The surface covered by the binder is a helical face of 50S ribosomal protein L29 from Caudoviricetes. It is rich in lysine and arginine, with hydrophobic side chains among the charges, and the binder is an antibody Fv.

Target: MTAKKKPITDPALASWDALNAAVMQMDEKQAQALLKKELAGRKRTMFVKRIHSRINKLRADRERAELEEQIK

Starting Fv: VH: EVQLEESGPELVRPGTSVKISCKASGYTFSNYWLGWVKQRPGHGFEWIGDILSKYGLITNNEKFRGKAILTADTSSSTAYMQLSSLTSEDSAVYFCARLGNDTYAFAYWGQGTSVTVSS VL: DIVLTQAAFSNPVTLGASASISCRSSKSLLTSNGIIFLYWYLQKPGQSPQLLIYQNSNRYSGAPDRFSGSGSGTDFTLRISRVEAEDVGVYYCAQYLQDPITFGGGTKLEIK

Structure prediction before any mutation:
């Protein structure tokens, strides 16, 4: 009998401390994926706000870098 | 540049409601959390709550649940806060503020709206 | 709720001298990766707060380099070297580690 797949959990979402430690090391793609997991799961507003703030920072950095490359 | 312009001062009677606005410019309104903060002499600053219009998300300080209702109109880039059942304890300056990208904190502030509740 | 405690007044300082403003948190603001969610604001008379220091030790854009923040998980200090007349106002610490976001009671900088 094969074990049933448990609901996907992410260690970064296991606790508030884990989230704060992990989110500052993520790239934009990782942070977006993490936001989708929280929104599909428990939808804890503190977690959503923290992850989304990181996405905003990463997006702004990427856009600034793209503009700087275009004006070379 | 990011600018937040709040509505003018309010003088209101106890038991009524008031609605304060915060018009944003210089950024994509729907992409950023915009919050509200109360300031009274001797009480410092108290966070009321935040709104992110892109996802229709609102966070509230439980202390202000039922007192403050946060809404937004993305088409006009304007956030609103309605205060209900006003008492003298609601007399304060109310700021709207936007989170910064890399600070994780309110980095841009409106000029403040003075609300005075008097009989 | 995380309580931030500040003295209402700093020790008076002469222009050009250094000042220190303290903030104490009821709970550690340090995460396991070393990020400290402690922030400093200045509110000048009649003005909105302005962010000076984010995450304990980083100067925000536009903050003079004579402002610096330091501290550990519960005890924090804002230092102002070469105090100028324009530094007069009330300094608030704030924490963004968890909701509700909370602020210290503010410390008024006094010049003698």

Structures and outcomes alike are computed rather than measured, and every verdict on binding comes from a prediction of the interface. The prefixes H: and L: mark the antibody's heavy and light chains, each numbered sequentially, and residues without a prefix belong to the target. Each variant is made from the best design so far, called the baseline, and compared with it.

The first variant has alanine in place of L:Ser32, a CDR-L1 residue that grazes Asp17. Versus the baseline, it is predicted to bind about equally well. The alanine rests against Asp17 and forms a backbone hydrogen bond with it, which suggests that the serine hydroxyl matters little. The baseline keeps its serine.

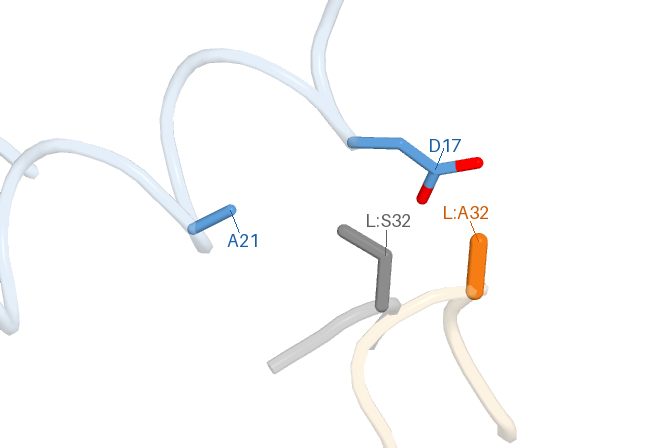
Alanine in place of L:Ser32, near Asp17 and Ala21; in the close-ups the old side chain is gray, the new one orange and the target's residues blue. These views use one predicted model apiece and draw its polar contacts as dashes; only those that persist from model to model count as bonds in the text.

The next combines aspartate in place of H:Leu57, leucine in place of L:Ser32 and tyrosine in place of L:Asp99. The first two original residues brush Val48 and Asp17 respectively, while L:Asp99, in CDR-L3, lies against Met46 and forms a salt bridge with Lys49. Predicted binding is judged far worse, and no reliable pose emerges. Losing the salt bridge and putting a charge beside the nonpolar Val48 are both plausible causes.

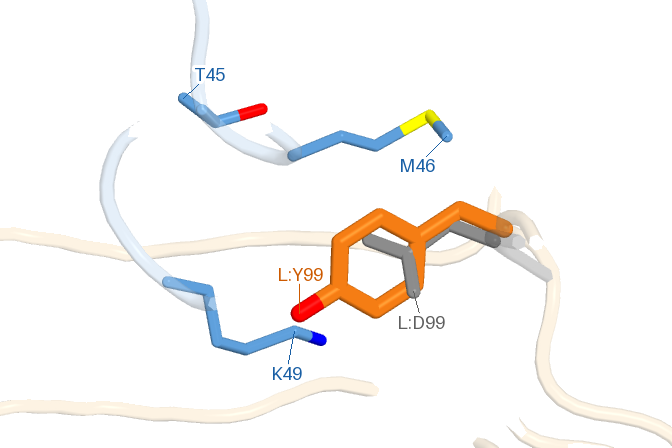
Tyrosine in place of L:Asp99, overlaid on the baseline's pose, with Thr45, Met46 and Lys49.

Tyrosine in place of L:Asp99 is then paired with leucine in place of H:Tyr55, whose ring meets Leu39 from CDR-H2. The computed outcome for binding is a decline, with the pose uncertain. Leucine stays hydrophobic but has less reach than tyrosine, and the acid facing Lys49 is again missing, so either mutation could be responsible.

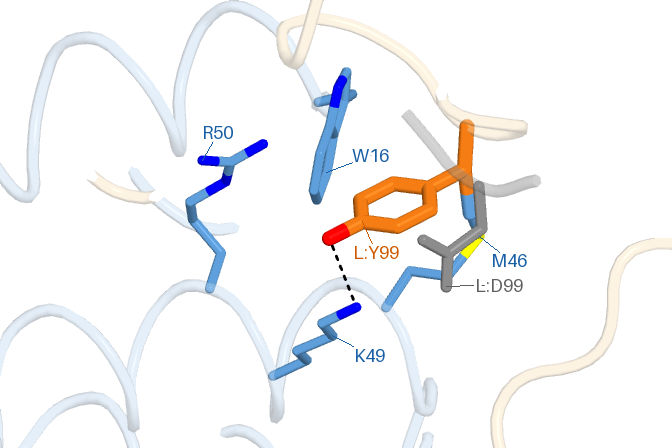
Tyrosine in place of L:Asp99, with Trp16, Met46, Lys49 and Arg50.

Threonine in place of L:Asp99, the partner of Met46 and Lys49, is tried alone. For this variant, the modelled interface binds worse and has no dependable geometry. Threonine is close to aspartate in size but neutral, so charge is probably what this position supplies, a reading that also fits both tyrosine variants. The baseline remains the starting design.

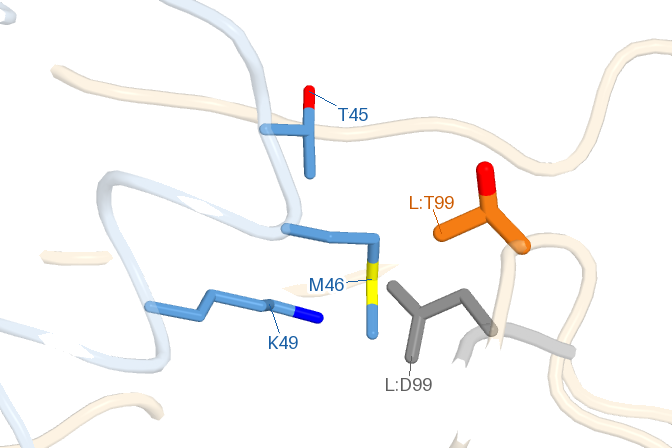
Threonine in place of L:Asp99, with Thr45, Met46 and Lys49.

Another variant has isoleucine in place of H:Thr59, which sits against Thr45, and arginine in place of H:Tyr104, which lies on Arg50 from CDR-H3. It is expected to bind the target worse, and its placement is unresolved. Arginine may be repelled by Arg50 and its basic neighbors, although the isoleucine, which removes a hydroxyl, could share the blame.

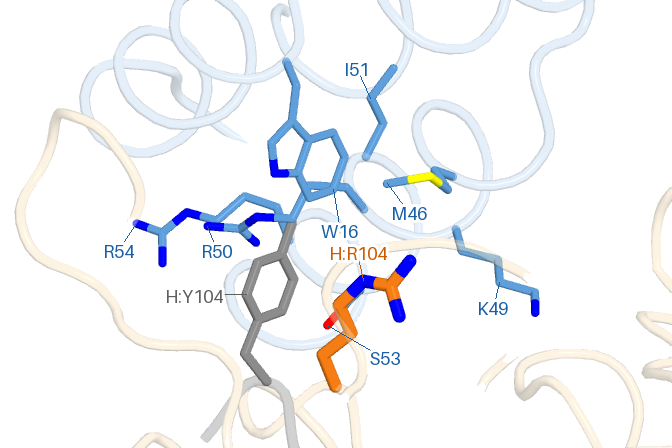
Arginine in place of H:Tyr104, with Trp16, Met46, Lys49, Arg50, Ser53 and Arg54.

Next come tyrosine in place of H:Asn31, tyrosine in place of L:Phe37 and methionine in place of L:Tyr96. H:Asn31 has a backbone hydrogen bond with Asn56, L:Phe37 just reaches Asn20, and L:Tyr96 makes no lasting contact. Engineered into the baseline, the mutations loosen predicted binding. The model gives no trustworthy pose, and the old contacts do not explain the loss.

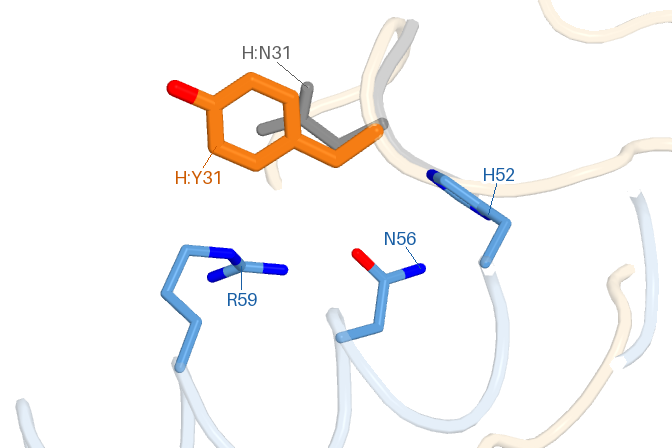
Tyrosine in place of H:Asn31, with His52, Asn56 and Arg59.

A heavy-chain variant carries aspartate in place of H:Tyr32, glycine in place of H:Asn101 and serine in place of H:Asp102. The tyrosine leans on Asn56, the asparagine skims Ser53, Asn56, Lys57 and Ala60, and H:Asp102 lies along Lys57. Versus the baseline, it is predicted to bind worse, without a settled pose. Every side chain shrinks and CDR-H3 loses an acid beside a lysine, so poorer packing and poorer charge pairing may both contribute.

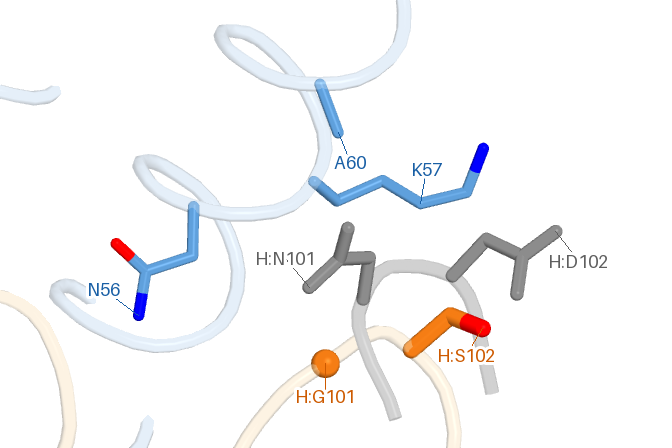
Serine in place of H:Asp102 and glycine in place of H:Asn101, with Asn56, Lys57 and Ala60.

Methionine in place of H:Tyr104 exchanges the ring on Arg50 for a flexible chain. Its predicted binding is judged better, and it becomes the baseline. The methionine touches Lys49 and Ser53 as well as Arg50. Lys49 loses its salt bridge with L:Asp99 but gains packing from H:Asp50 and H:Thr59, and a hydrogen bond from the latter. A pliable, uncharged side chain probably fits among the hydrocarbon stems of lysine and arginine better than a rigid ring or another cation.

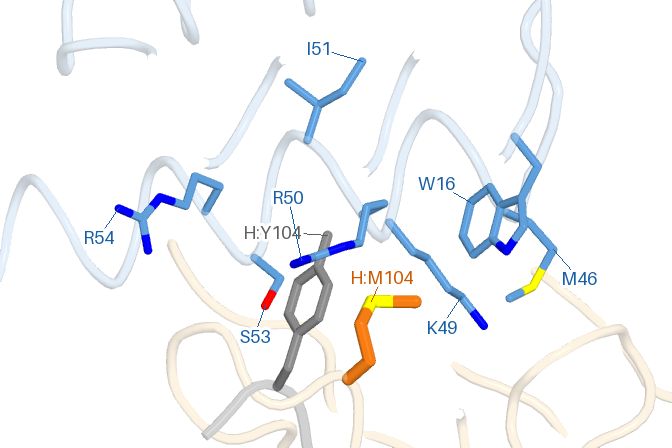
Methionine in place of H:Tyr104, with Trp16, Met46, Lys49, Arg50, Ser53 and Arg54.

Lysine is then put in place of H:Thr59, which now touches Thr45 and Lys49 and hydrogen-bonds to the latter. The computed outcome is a decline in binding, so the threonine stays. The new side chain keeps only the Thr45 contact, while H:Trp33 parts from His52 and H:Asp102 from Arg54. A positive charge is probably a poor substitute for a small hydrogen-bond acceptor beside Lys49.

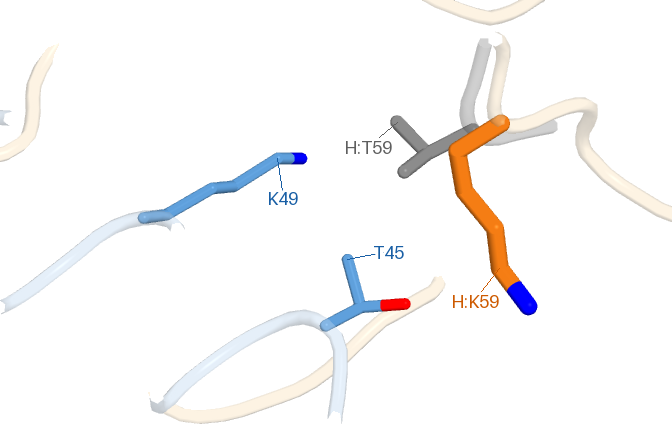
Lysine in place of H:Thr59, with Thr45 and Lys49.

Phenylalanine in place of L:Leu97 alters a CDR-L3 residue in glancing contact with Trp16 and Met46. For this variant, the interface is predicted to bind better, and the mutation is carried forward. The phenylalanine settles against Trp16, its larger aromatic surface apparently closing a gap that leucine leaves open.

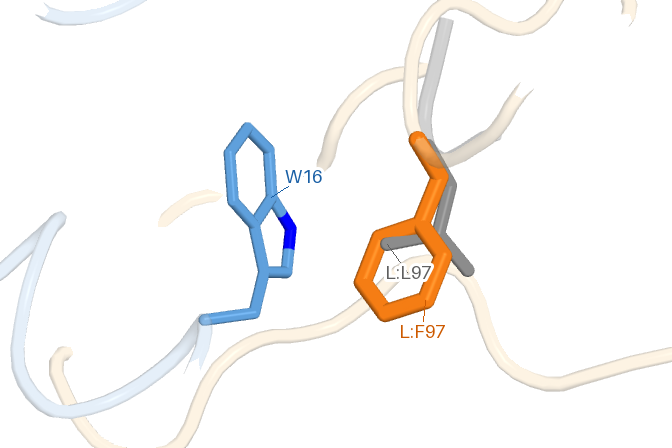
Phenylalanine in place of L:Leu97, with Trp16.

The following variant has glutamate in place of H:Tyr55 and glycine in place of L:Ser32. In the current baseline, the tyrosine covers Leu35 and Leu39, and the serine rests on Asp17 with a backbone hydrogen bond. The variant is expected to bind far worse, and no convincing pose is found. A carboxylate against leucines is the likelier cause, though glycine may also slacken CDR-L1.

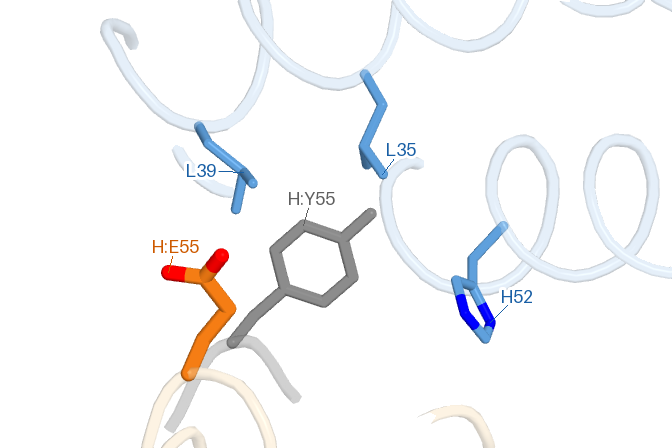
Glutamate in place of H:Tyr55, overlaid on the baseline's pose, with Leu35, Leu39 and His52.

Histidine in place of H:Trp33 is combined with arginine in place of H:Thr59 and valine in place of L:Phe37. The tryptophan contacts Lys49 and His52, the threonine Thr45, and the phenylalanine now Trp16, Asn20 and Arg50. Engineered into the baseline, these mutations greatly loosen predicted binding and leave the pose in doubt. Arginine brings positive charge near Lys49, as lysine did, and valine gives up a well-surrounded ring, but their effects cannot be separated from that of the histidine.

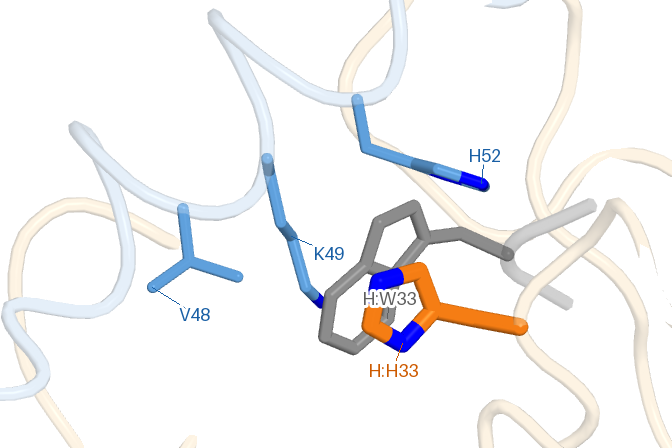
Histidine in place of H:Trp33, with Val48, Lys49 and His52.

Aspartate in place of H:Leu99, which has no persistent target contact, comes with glutamate in place of L:Asp99, now lying against Thr45 and Met46. Versus the baseline, the pair is predicted to bind better, and both are kept. L:Glu99 retains those contacts and adds a hydrogen bond to Thr45, while H:Asp99 stays clear of the target. H:Thr103 and H:Met104 gain backbone hydrogen bonds with Ser53, and the methionine reaches Trp16. Glutamate preserves the charge with longer reach, and the extra acid may suit the basic surface or reshape CDR-H3; either mutation could account for the gain.

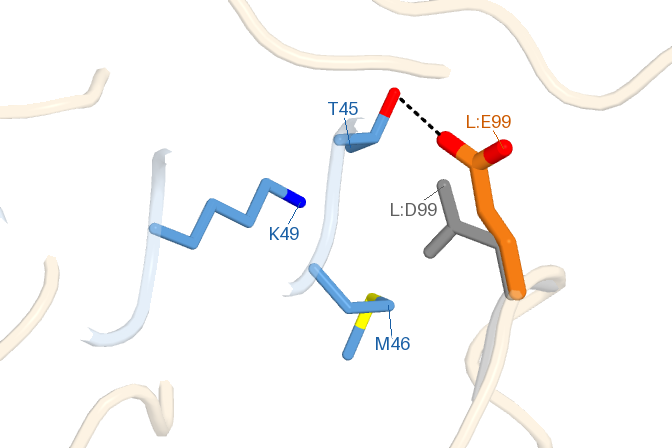
Glutamate in place of L:Asp99, with Thr45, Met46 and Lys49.

Another variant has asparagine in place of H:Trp33, alanine in place of H:Gly100 and glutamate in place of L:Gln98. The tryptophan lies against Lys49 and His52, whereas the glycine only brushes Ser53 and the glutamine Met46. Predicted binding is judged better, and all three enter the baseline. H:Asn33 hardly reaches Lys49, H:Ala100 forms a backbone hydrogen bond with Ser53, and L:Glu98 still just grazes Met46. H:Tyr55 now packs against His52 and hydrogen-bonds to it, and H:Leu57 shifts from Leu39 to Thr45. Packing is lost between H:Asn31 and Arg59 and between H:Asp50 and Lys49. Removing the bulky ring may let the loops resettle, although no single mutation can be credited.

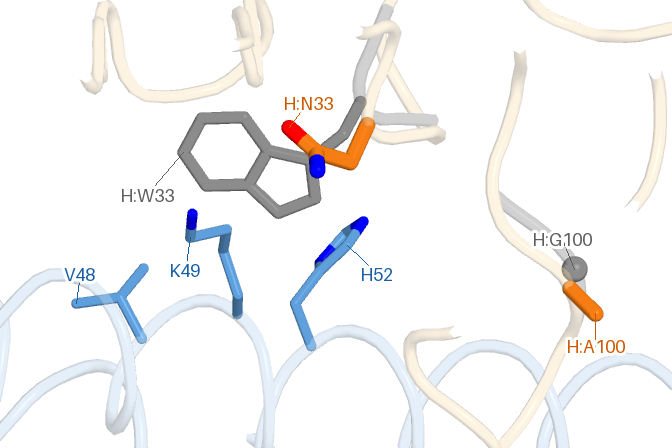
Asparagine in place of H:Trp33 and alanine in place of H:Gly100, with Val48, Lys49 and His52.

Tyrosine in place of H:Met104 and leucine in place of L:Phe97 restore two starting residues. The methionine contacts Met46, Lys49 and Arg50 and has a backbone hydrogen bond with Ser53, and the phenylalanine rests on Trp16. The computed outcome for binding is a steep decline, and the baseline stands. The tyrosine touches Trp16, Met46, Lys49 and Arg50, but neither it nor H:Thr103 bonds to Ser53. The leucine merely skims Trp16 and Met46, and L:Phe37 leaves Arg50. The ring probably displaces CDR-H3 while the leucine reopens the gap at Trp16, in keeping with the earlier single mutations.

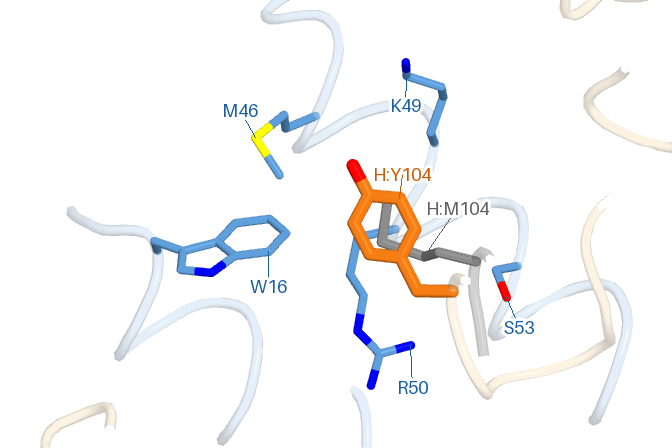
Tyrosine in place of H:Met104, with Trp16, Met46, Lys49, Arg50 and Ser53.

The best design overall therefore carries H:Asn33, H:Asp99, H:Ala100, H:Met104, L:Phe97, L:Glu98 and L:Glu99. It is predicted to bind far better than the starting Fv, with a confidently modelled interface.

Final Fv: VH: EVQLEESGPELVRPGTSVKISCKASGYTFSNYNLGWVKQRPGHGFEWIGDILSKYGLITNNEKFRGKAILTADTSSSTAYMQLSSLTSEDSAVYFCARDANDTMAFAYWGQGTSVTVSS VL: DIVLTQAAFSNPVTLGASASISCRSSKSLLTSNGIIFLYWYLQKPGQSPQLLIYQNSNRYSGAPDRFSGSGSGTDFTLRISRVEAEDVGVYYCAQYFEEPITFGGGTKLEIK

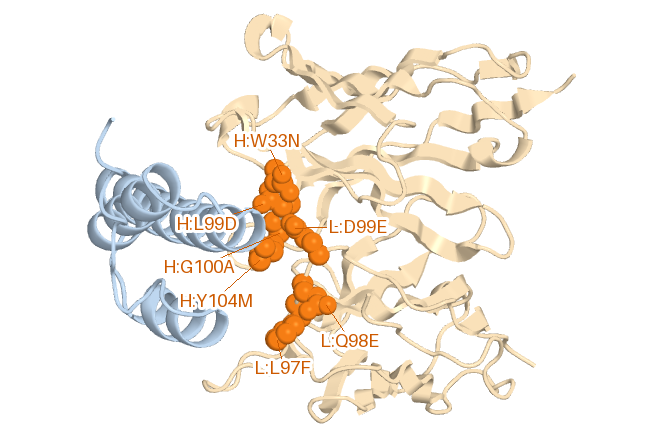
The whole final complex, with the target pale blue, the binder pale orange and the side chains that differ from the start as orange spheres.

The predictions favor a binder that meets this basic face with acids and fits uncharged side chains between them. In the final model, H:Asp50 and L:Glu99 form salt bridges with Lys49, the small hydroxyl-bearing H:Thr59 hydrogen-bonds to it, and H:Asp102 pairs with Arg50 and Arg54. CDR-H3 holds Ser53 through backbone hydrogen bonds at H:Ala100, H:Asp102, H:Thr103 and H:Met104. The clearest preferences, each supported by a single mutation, are flexible methionine at H:104, an aromatic ring at L:97 against Trp16, an acid at L:99 and threonine over lysine at H:59. The rings of H:Tyr55, on Leu35, Leu39 and His52, and L:Phe37, on Trp16, Asn20 and Arg50, appear worth keeping, though they are only ever changed alongside other residues. L:32 tolerates serine or alanine, and H:33 need not be large.

The predictions disfavor a neutral residue at L:99, added positive charge near Lys49 and a return to tyrosine at H:104. On the weaker evidence of combined mutations, they also disfavor a cation beside Arg50 and acids against the hydrophobic patch of Leu35, Leu39 and Val48.